The target is a fimbrial-type adhesion domain-containing protein from Winslowiella iniecta.

Target sequence: MKKVFTTLGALAALVMAQQAFAADGTVNFTGSIVNAPCNVIIGDLNQTVQLGQVRTAKFTAVGSKSDPQPFSIKLENCDISGTDPLTKVTIQFDGDPVPGPGTGNSTLFGVGLATSAAKNVGVEIADYRTNTRINNGVPSAVFDLAPGQTTLRFISSYVSTAAAVIPGTGNATAQFSLVYQ

Starting minibinder sequence: GDFDGPGSFTARLERRGDRVDVVLRNEEGIEIAIRNVLANPKSRRFNFDYYRLNADGEIESPKPKHAILTLDTPEQYRVFAAMVEAAERANQ

Computed backbone of the complex, before any changes:
């Protein structure tokens, strides 16, 4: 009896959803579509990078950084053969900035505004190759694609944005997008 | 790629066996089913895998191609994202 009710409930919900979409017609969009030589591996579509808790002992001056934590985004099925292939990629990370008026604040990722969150600190994402910050909302330097699999490597750290860092949770979220060339 | 370039397209949700896919149709009538979508609202971009559909609505090749869609307006992004989210919920 329990399985029958669950099955009927799930089937009814699916039928109602199907009817609603079928009755609504089509939606028009405008934009551009570019074929990509690679795809992001499914496991890297939604990643968590563990930086640990924000501790004040590490932050002795504005711009002090926690120990760097490497992470990567893997591209697979890369096909750069043929005529005029796309052989390069840039990545852009987008998230909430560190609040406040400083220009450096806007290049970092904010850790949220909850009362438990650390204050006067942001999260940096840097290019592993050069240790250069990839600014929030700005495309990275170019990466060269390799046939088959290509790994984009990064470093993440906490960075103080004021002299007195307040300890707490340091959770930042960034979405990313890729552009091939 | 057969589905690339600037222009207009339509999208619909389509039940395909035990899945719900987002299906795009361009001005030439070429249709693709998209899957494994990565969305970025700030850039109005979607990275996805896609399968070209034949005249019978069946997948032509089991090996997907890959693409990036950039939508012209934030309103179009929100509508497209909602369609993608609806398909993903239906497939859970």
């Amino acid at each position: 009896m329990k399985k029958v009710f669950t099955t009927l409930g799930a089937l009814a919900a699916l039928v109602m959803a199907q009817q609603a979409f079928a009755a609504d017609g089509t939606v028009n969009f405008t934009g551009s579509i570019v074929n990509a030589p690679c795809n992001v591996i499914i496991g890297d579509l939604n990643q968590t990078v563990q930086l640990g808790q924000v501790r004040t002992a590490k932050f002795t001056a504005v711009g002090s950084k926690s120990d760097p934590q490497p992470f990567s985004i893997k591209l697979e099925n890369c096909d750069i053969s043929g005529t005029d292939p796309l052989t390069k990629v840039t990545i852009q990370f987008d998230g909430d900035p560190v609040p406040g008026p400083g220009t450096g604040n806007s290049t970092l990722f904010g850790v949220g505004l909850a009362t438990s969150a650390a204050k006067n600190v942001g999260v940096e994402i840097a290019d592993y190759r050069t240790n250069t910050r990839i600014n929030n909302g700005v495309p990275s330097a170019v990466f060269d694609l390799a046939p088959g699999q290509t790994t984009l490597r990064f470093i993440s750290s906490y960075v103080s944005t004021a002299a007195a860092v307040i300890p707490g949770t340091g959770n930042a979220t960034a979405q990313f997008s890729l552009v091939y060339q | 790629g057969d589905f690339d370039g600037p222009g207009s397209f339509t999208a619909r949700l389509e039940r395909r066996g035990d899945r719900v896919d987002v299906v795009l149709r361009n001005e030439e009538g070429i249709e693709i089913a998209i899957r494994n979508v990565l969305a970025n609202p700030k850039s109005r971009r979607f990275n996805f895998d896609y399968y070209r559909l034949n005249a019978d609505g069946e997948i032509e090749s089991p090996k997907p191609k890959h693409a990036i869609l950039t939508l012209d307006t934030p309103e179009q992004y929100r509508v497209f994202a909602a369609m993608v989210e609806a398909a993903e919920r239906a497939n859970q």

All structures and changes in binding described here are computed predictions, and none has been measured.

What happens when A11M lengthens a side chain in the binder's first strand?

Predicted binding is about the same, so the starting design remains the current lead. Like alanine, methionine forms a backbone hydrogen bond with target V27 and rests against target F29. Binder M83 meanwhile loses touch with F29, so the extra bulk may simply replace packing that was already there.

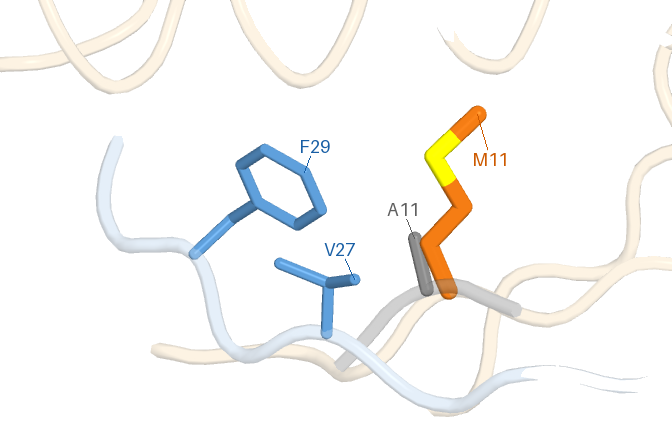
A11M beside target V27 and F29, with the old side chain in gray, the new one in orange and target residues in blue. These views use one predicted model apiece and draw its polar contacts as dashes; the text counts only contacts that most of the models share.

How does the binder fare with L38D, which puts a negative charge in its fourth strand?

The candidate ranks worse and is set aside. Leucine nestles against target L45 and F176, whereas aspartate cannot be placed with confidence. A likely reason is that these nonpolar neighbors offer a carboxylate nothing in return for the water it would have to shed.

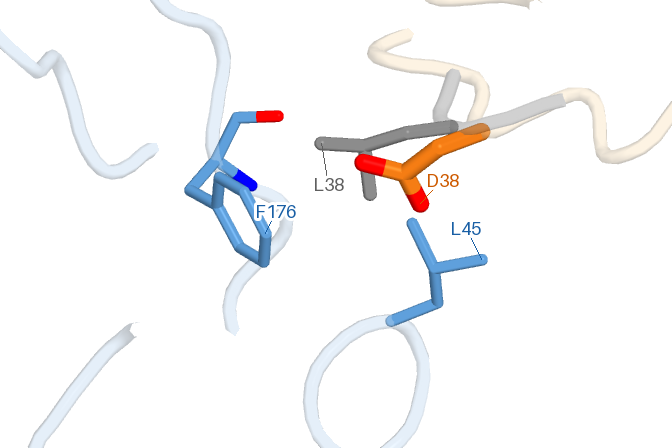
L38D with target L45 and F176.

Does Q76E, an exchange of amide for acid in the binder's helix, alter the prediction?

The modelled interaction is essentially unchanged, and Q76 stays. Glutamate has nearly the same shape as glutamine and can still accept hydrogen bonds. It keeps both the packing against target F29 and the bonding to the backbone and side chain of target T30.

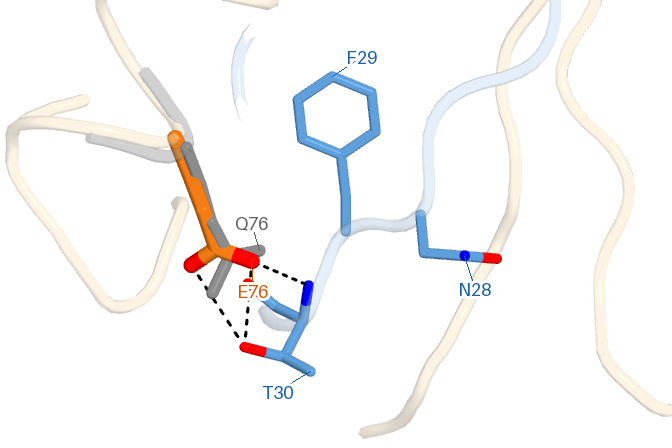
Q76E near target N28, F29 and T30.

What follows when F9N replaces an aromatic ring in the first strand with a small amide?

The candidate ranks about level with the current lead and is not adopted. Asparagine preserves the backbone pairing and the contact with target F29. Around that target ring, binder L24 and L69 gain contact while V79 and M83 lose it, which suggests that the surrounding side chains can rearrange to absorb the change.

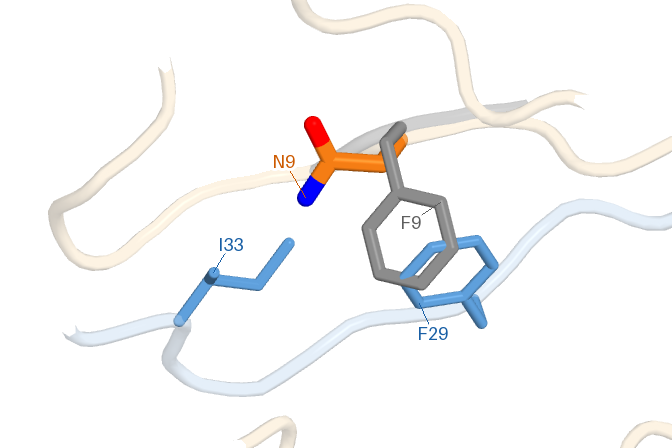
F9N alongside target F29 and I33.

What does S43T do by adding a methyl group in a binder loop?

Predicted binding is stronger, and this candidate becomes the current lead. Serine only grazes target S177, but threonine hydrogen-bonds to it. Binder N40 also gains packing against target D94 and Q175, and binder N47 bonds to the backbone of target L178. The branched side chain may hold its hydroxyl in a useful orientation and steady the neighboring residues.

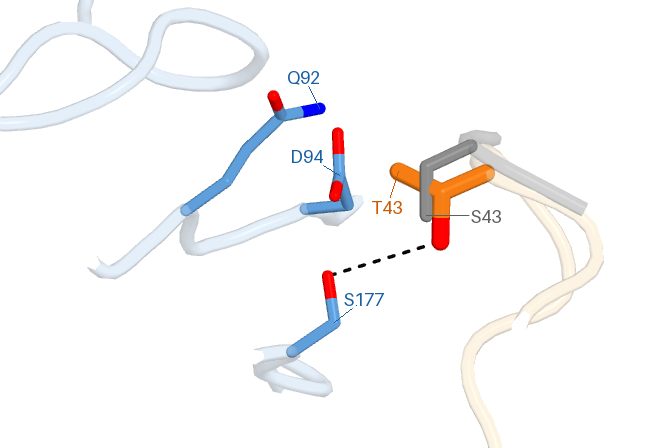
S43T with target Q92, D94 and S177.

With T43 in place, what comes of F9Y, which adds a hydroxyl to the ring in the first strand?

The modelled interaction gets stronger, so Y9 joins T43 in the current lead. The backbone still pairs with target F29, but the ring now lies against target I33 instead of F29. Reaching this other nonpolar side chain plausibly accounts for the gain, and the hydroxyl gives the ring a tip capable of hydrogen bonding.

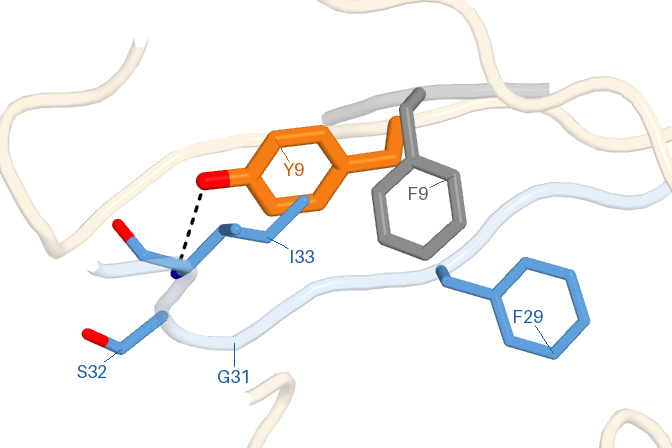
F9Y beside target F29, G31, S32 and I33.

How does L13A, which trims a side chain farther along the first strand, compare?

It ranks about the same, and L13 is retained. Although this leucine touches target F21 in the starting design, it has no consistent target partner in the current lead. Alanine does meet F21, but so small a side chain apparently adds too little to matter.

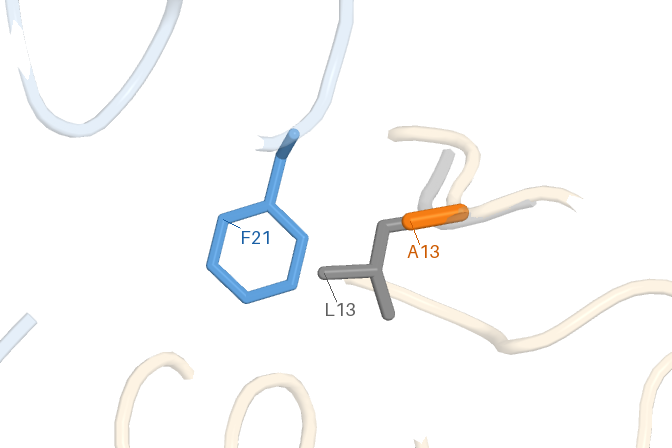
L13A and target F21.

What is the effect of Y9V, which puts a short, branched side chain in the first strand?

Predicted binding is weaker, so tyrosine stays. Valine maintains the backbone hydrogen bond with target F29 but loses the packing against target I33. Valine generally suits a strand, yet reach seems to count for more here: of the residues tried at this position, only tyrosine lies against I33.

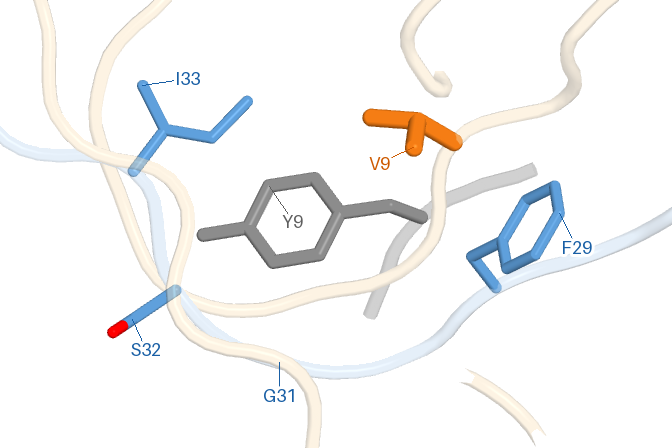
Y9V with target F29, G31, S32 and I33.

How does the prediction respond to N40K, a long, positively charged side chain in the fourth strand?

The candidate ranks far worse and is dropped. Asparagine hydrogen-bonds to target D94 and S177 while fitting closely against them and against target Q175 and F176. Lysine has no reliably modelled position. Its charge might seem a match for D94, but the site probably needs a compact amide that can both donate and accept hydrogen bonds.

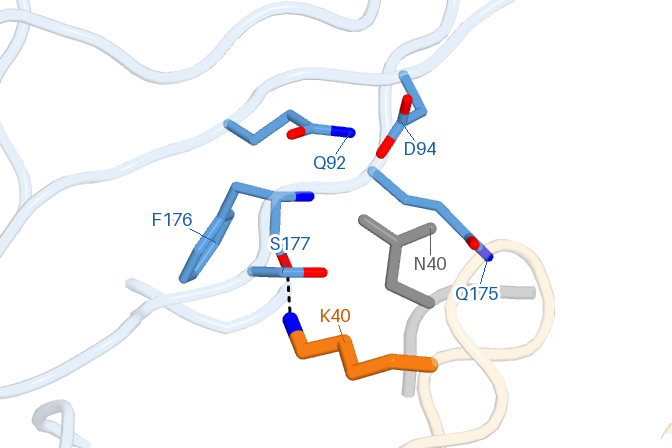
N40K among target Q92, D94, Q175, F176 and S177.

What happens when P41E replaces the proline in the adjoining binder loop?

Predicted binding is stronger, and the current lead now carries E41 along with Y9 and T43. Proline leans on target Q175, whereas the new residue hydrogen-bonds to Q175 through its own backbone. Proline lacks a backbone NH and restricts the shape of a loop, so the gain may owe more to removing its ring than to adding a charge.

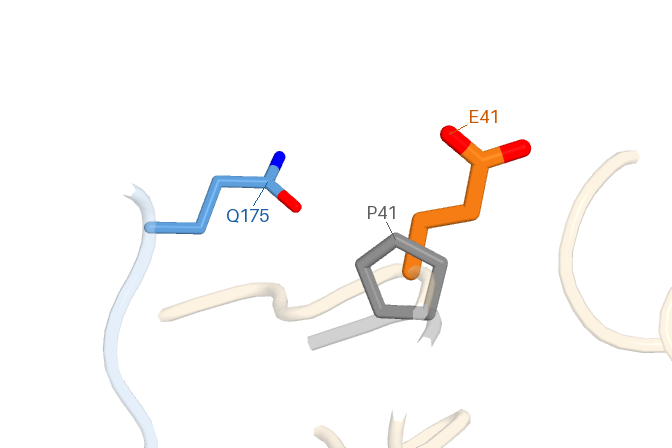
P41E next to target Q175.

Does shortening a second-strand side chain with L24V make a difference?

The ranking hardly moves, and L24 is kept. Leucine touches target I33, while valine makes no lasting contact with the target. Hydrogen bonds present in the current lead also disappear, from the backbones of binder D2 and F3 to target N35, and from binder Y9 to the backbone of target I33. These bonds therefore appear dispensable.

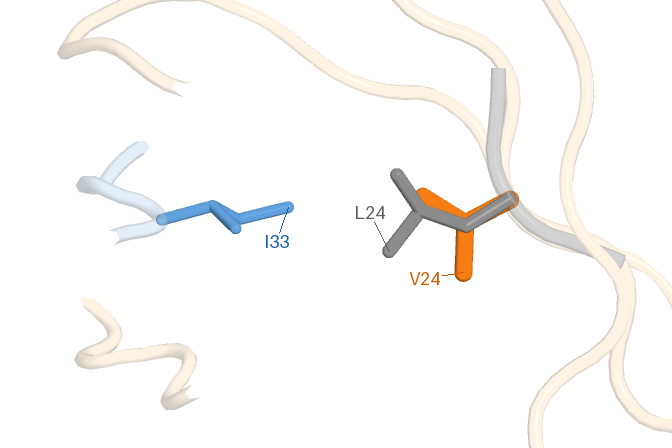
L24V and target I33.

Where does Y50Q, an exchange of ring for flexible amide in the fifth strand, leave the design?

The modelled interaction gets weaker, and Y50 stays. Either residue only brushes target N35. Binder T10 gains contact with target T26, while the bonds from binder D2 and F3 to target N35 and from binder Y9 to target I33 are lost. L24V loses those same bonds without penalty, so the contacts do not readily explain this result.

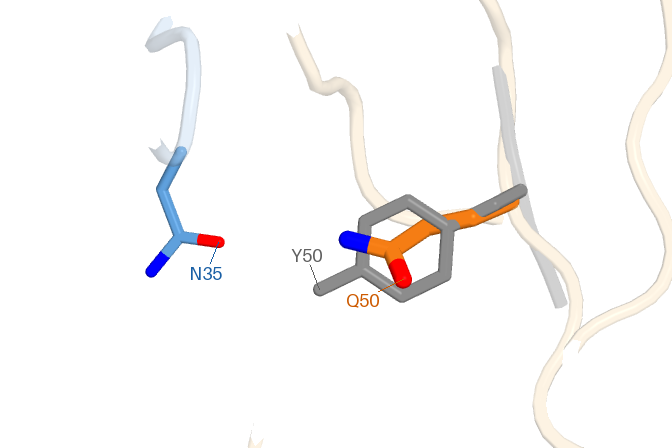
Y50Q near target N35.

What does R12Y bring by trading a positive charge for an aromatic ring in the first strand?

Predicted binding stays much as it was, and the substitution is not carried forward. Arginine skims target G25, and tyrosine only skims G25 and T26, so neither engages the target closely. Binder Y9 gains packing against target F29 and the backbone of binder H66 bonds to target N35, with no evident benefit.

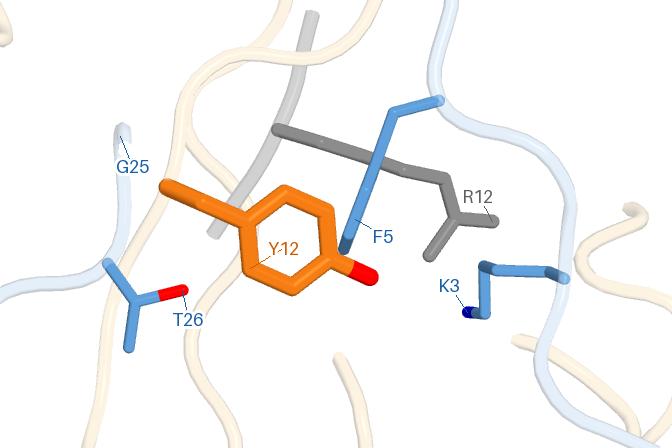
R12Y with target K3, F5, G25 and T26.

How does the design fare when H66I makes a sixth-strand side chain purely nonpolar?

It ranks worse, so histidine remains. Isoleucine keeps the backbone pairing with target A36 and the packing against target A36, C38 and N39. The hydrogen bonds lost elsewhere, from binder D2, F3 and Y9, are again those that L24V does without. The contacts leave the cause unclear, though a flat, polar ring may suit the surface near target N39 better than a branched hydrocarbon.

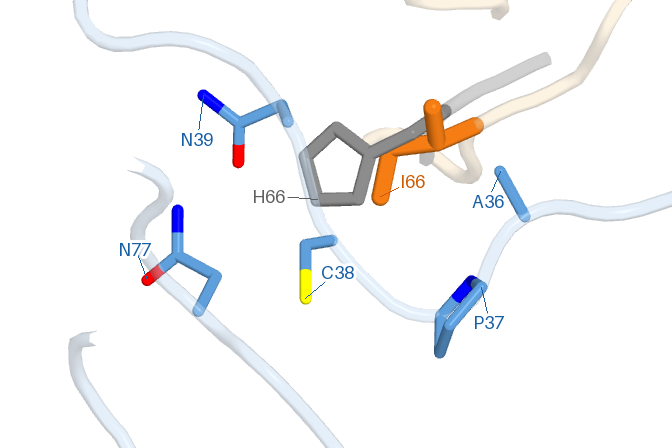
H66I beside target A36, P37, C38, N39 and N77.

What results from N47D, which turns a fifth-strand amide into an acid?

The modelled interaction holds about steady, and the current lead keeps N47. Asparagine hydrogen-bonds to the backbone of target L178, while aspartate makes only glancing contact with target L178 and Y180. Binder R45 takes over the bonding to L178 as it gives up packing on target V179, which may compensate. Farther away, binder H66 gains a hydrogen bond to target N39, and binder Y9 loses its bond to target I33.

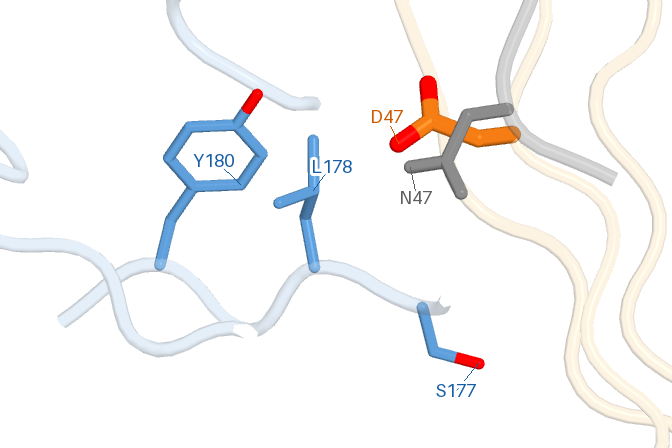
N47D near target S177, L178 and Y180.

How does L38Q, a polar but uncharged substitution in the fourth strand, turn out?

Predicted binding is weaker, and leucine is retained. Glutamine still meets target L45 and F176 and adds a hydrogen bond to the F176 backbone, but it loses leucine's contact with target V40. Binder T43 gains packing on target S177, and the same bonds from binder D2, F3 and Y9 drop away. Taken with L38D, this suggests that covering the patch with a nonpolar side chain is worth more than an added hydrogen bond.

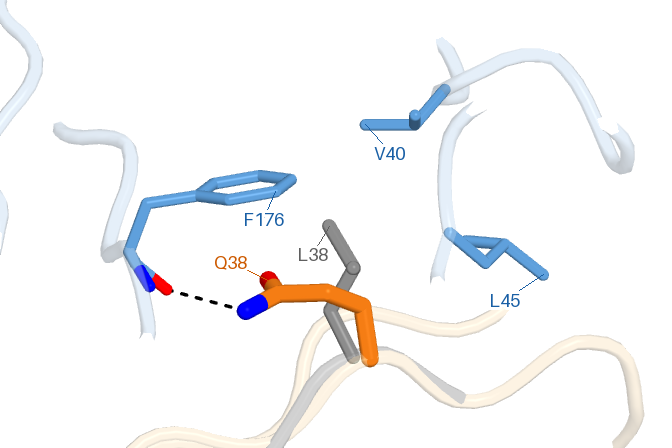
L38Q with target V40, L45 and F176.

What happens when N40Y places a large aromatic side chain in the fourth strand?

The modelled interaction gets much weaker, so N40 stays. Tyrosine lies against target F176 and S177 and bonds to the F176 backbone, but it gives up asparagine's hydrogen bonds to target D94 and S177. In the adjacent binder loop, E41 loses its bond to target Q175, K42 its packing on target D94, and T43 its bond to target S177. The ring probably pushes the loop out of place, in keeping with a site too tight for lysine as well.

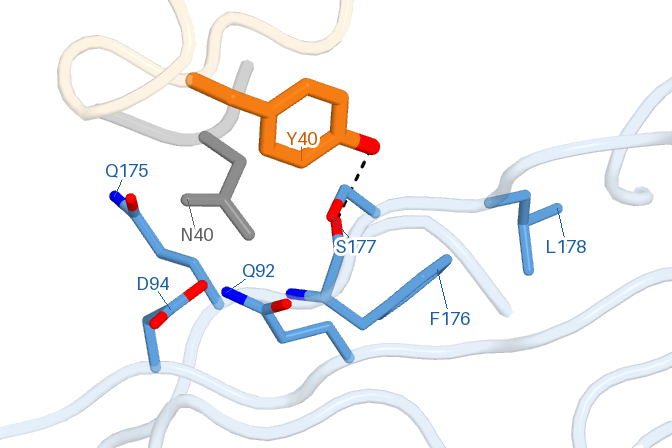
N40Y among target Q92, D94, Q175, F176, S177 and L178.

The best design overall combines F9Y, P41E and S43T. It ranks far better than the starting design, and its interface is predicted with confidence.

Final sequence: GDFDGPGSYTARLERRGDRVDVVLRNEEGIEIAIRNVLANEKTRRFNFDYYRLNADGEIESPKPKHAILTLDTPEQYRVFAAMVEAAERANQ

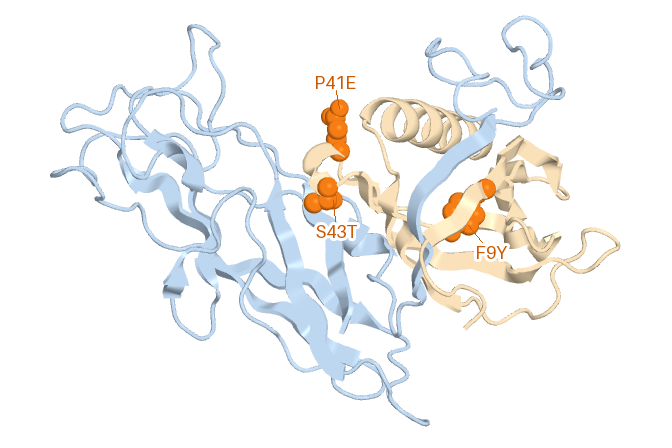
The whole final complex, with the target in pale blue, the binder in pale orange and the side chains changed by F9Y, P41E and S43T as orange spheres.

The predictions favor a binder that pairs its backbone with the target stretch from V27 to A36, using G5, G7, Y9 and A11 along with H66, I68, T70 and D72. Nonpolar side chains accompany this pairing: binder A11, L71, V79, F80 and M83 surround target F29, while F3, Y9, L24 and L69 cover target I33. Tyrosine is the preferred residue among those tried at binder position 9, apparently because it reaches I33.

Around target D94 and Q175 to S177, the predictions favor a compact amide at binder position 40, glutamate over proline at 41, seemingly to free the backbone for hydrogen bonding, and threonine at 43 to bond with S177. Nearby, binder position 38 does best with nonpolar leucine against target V40, L45 and F176.

The changes most worth avoiding are long or bulky residues at binder position 40, followed by polar or charged residues at 38 and valine at 9. Binder Y50 and H66 are also worth keeping, although the reasons are less clear. Binder positions 11, 12, 13, 24, 47 and 76 tolerate the substitutions tried, with no gain in predicted binding.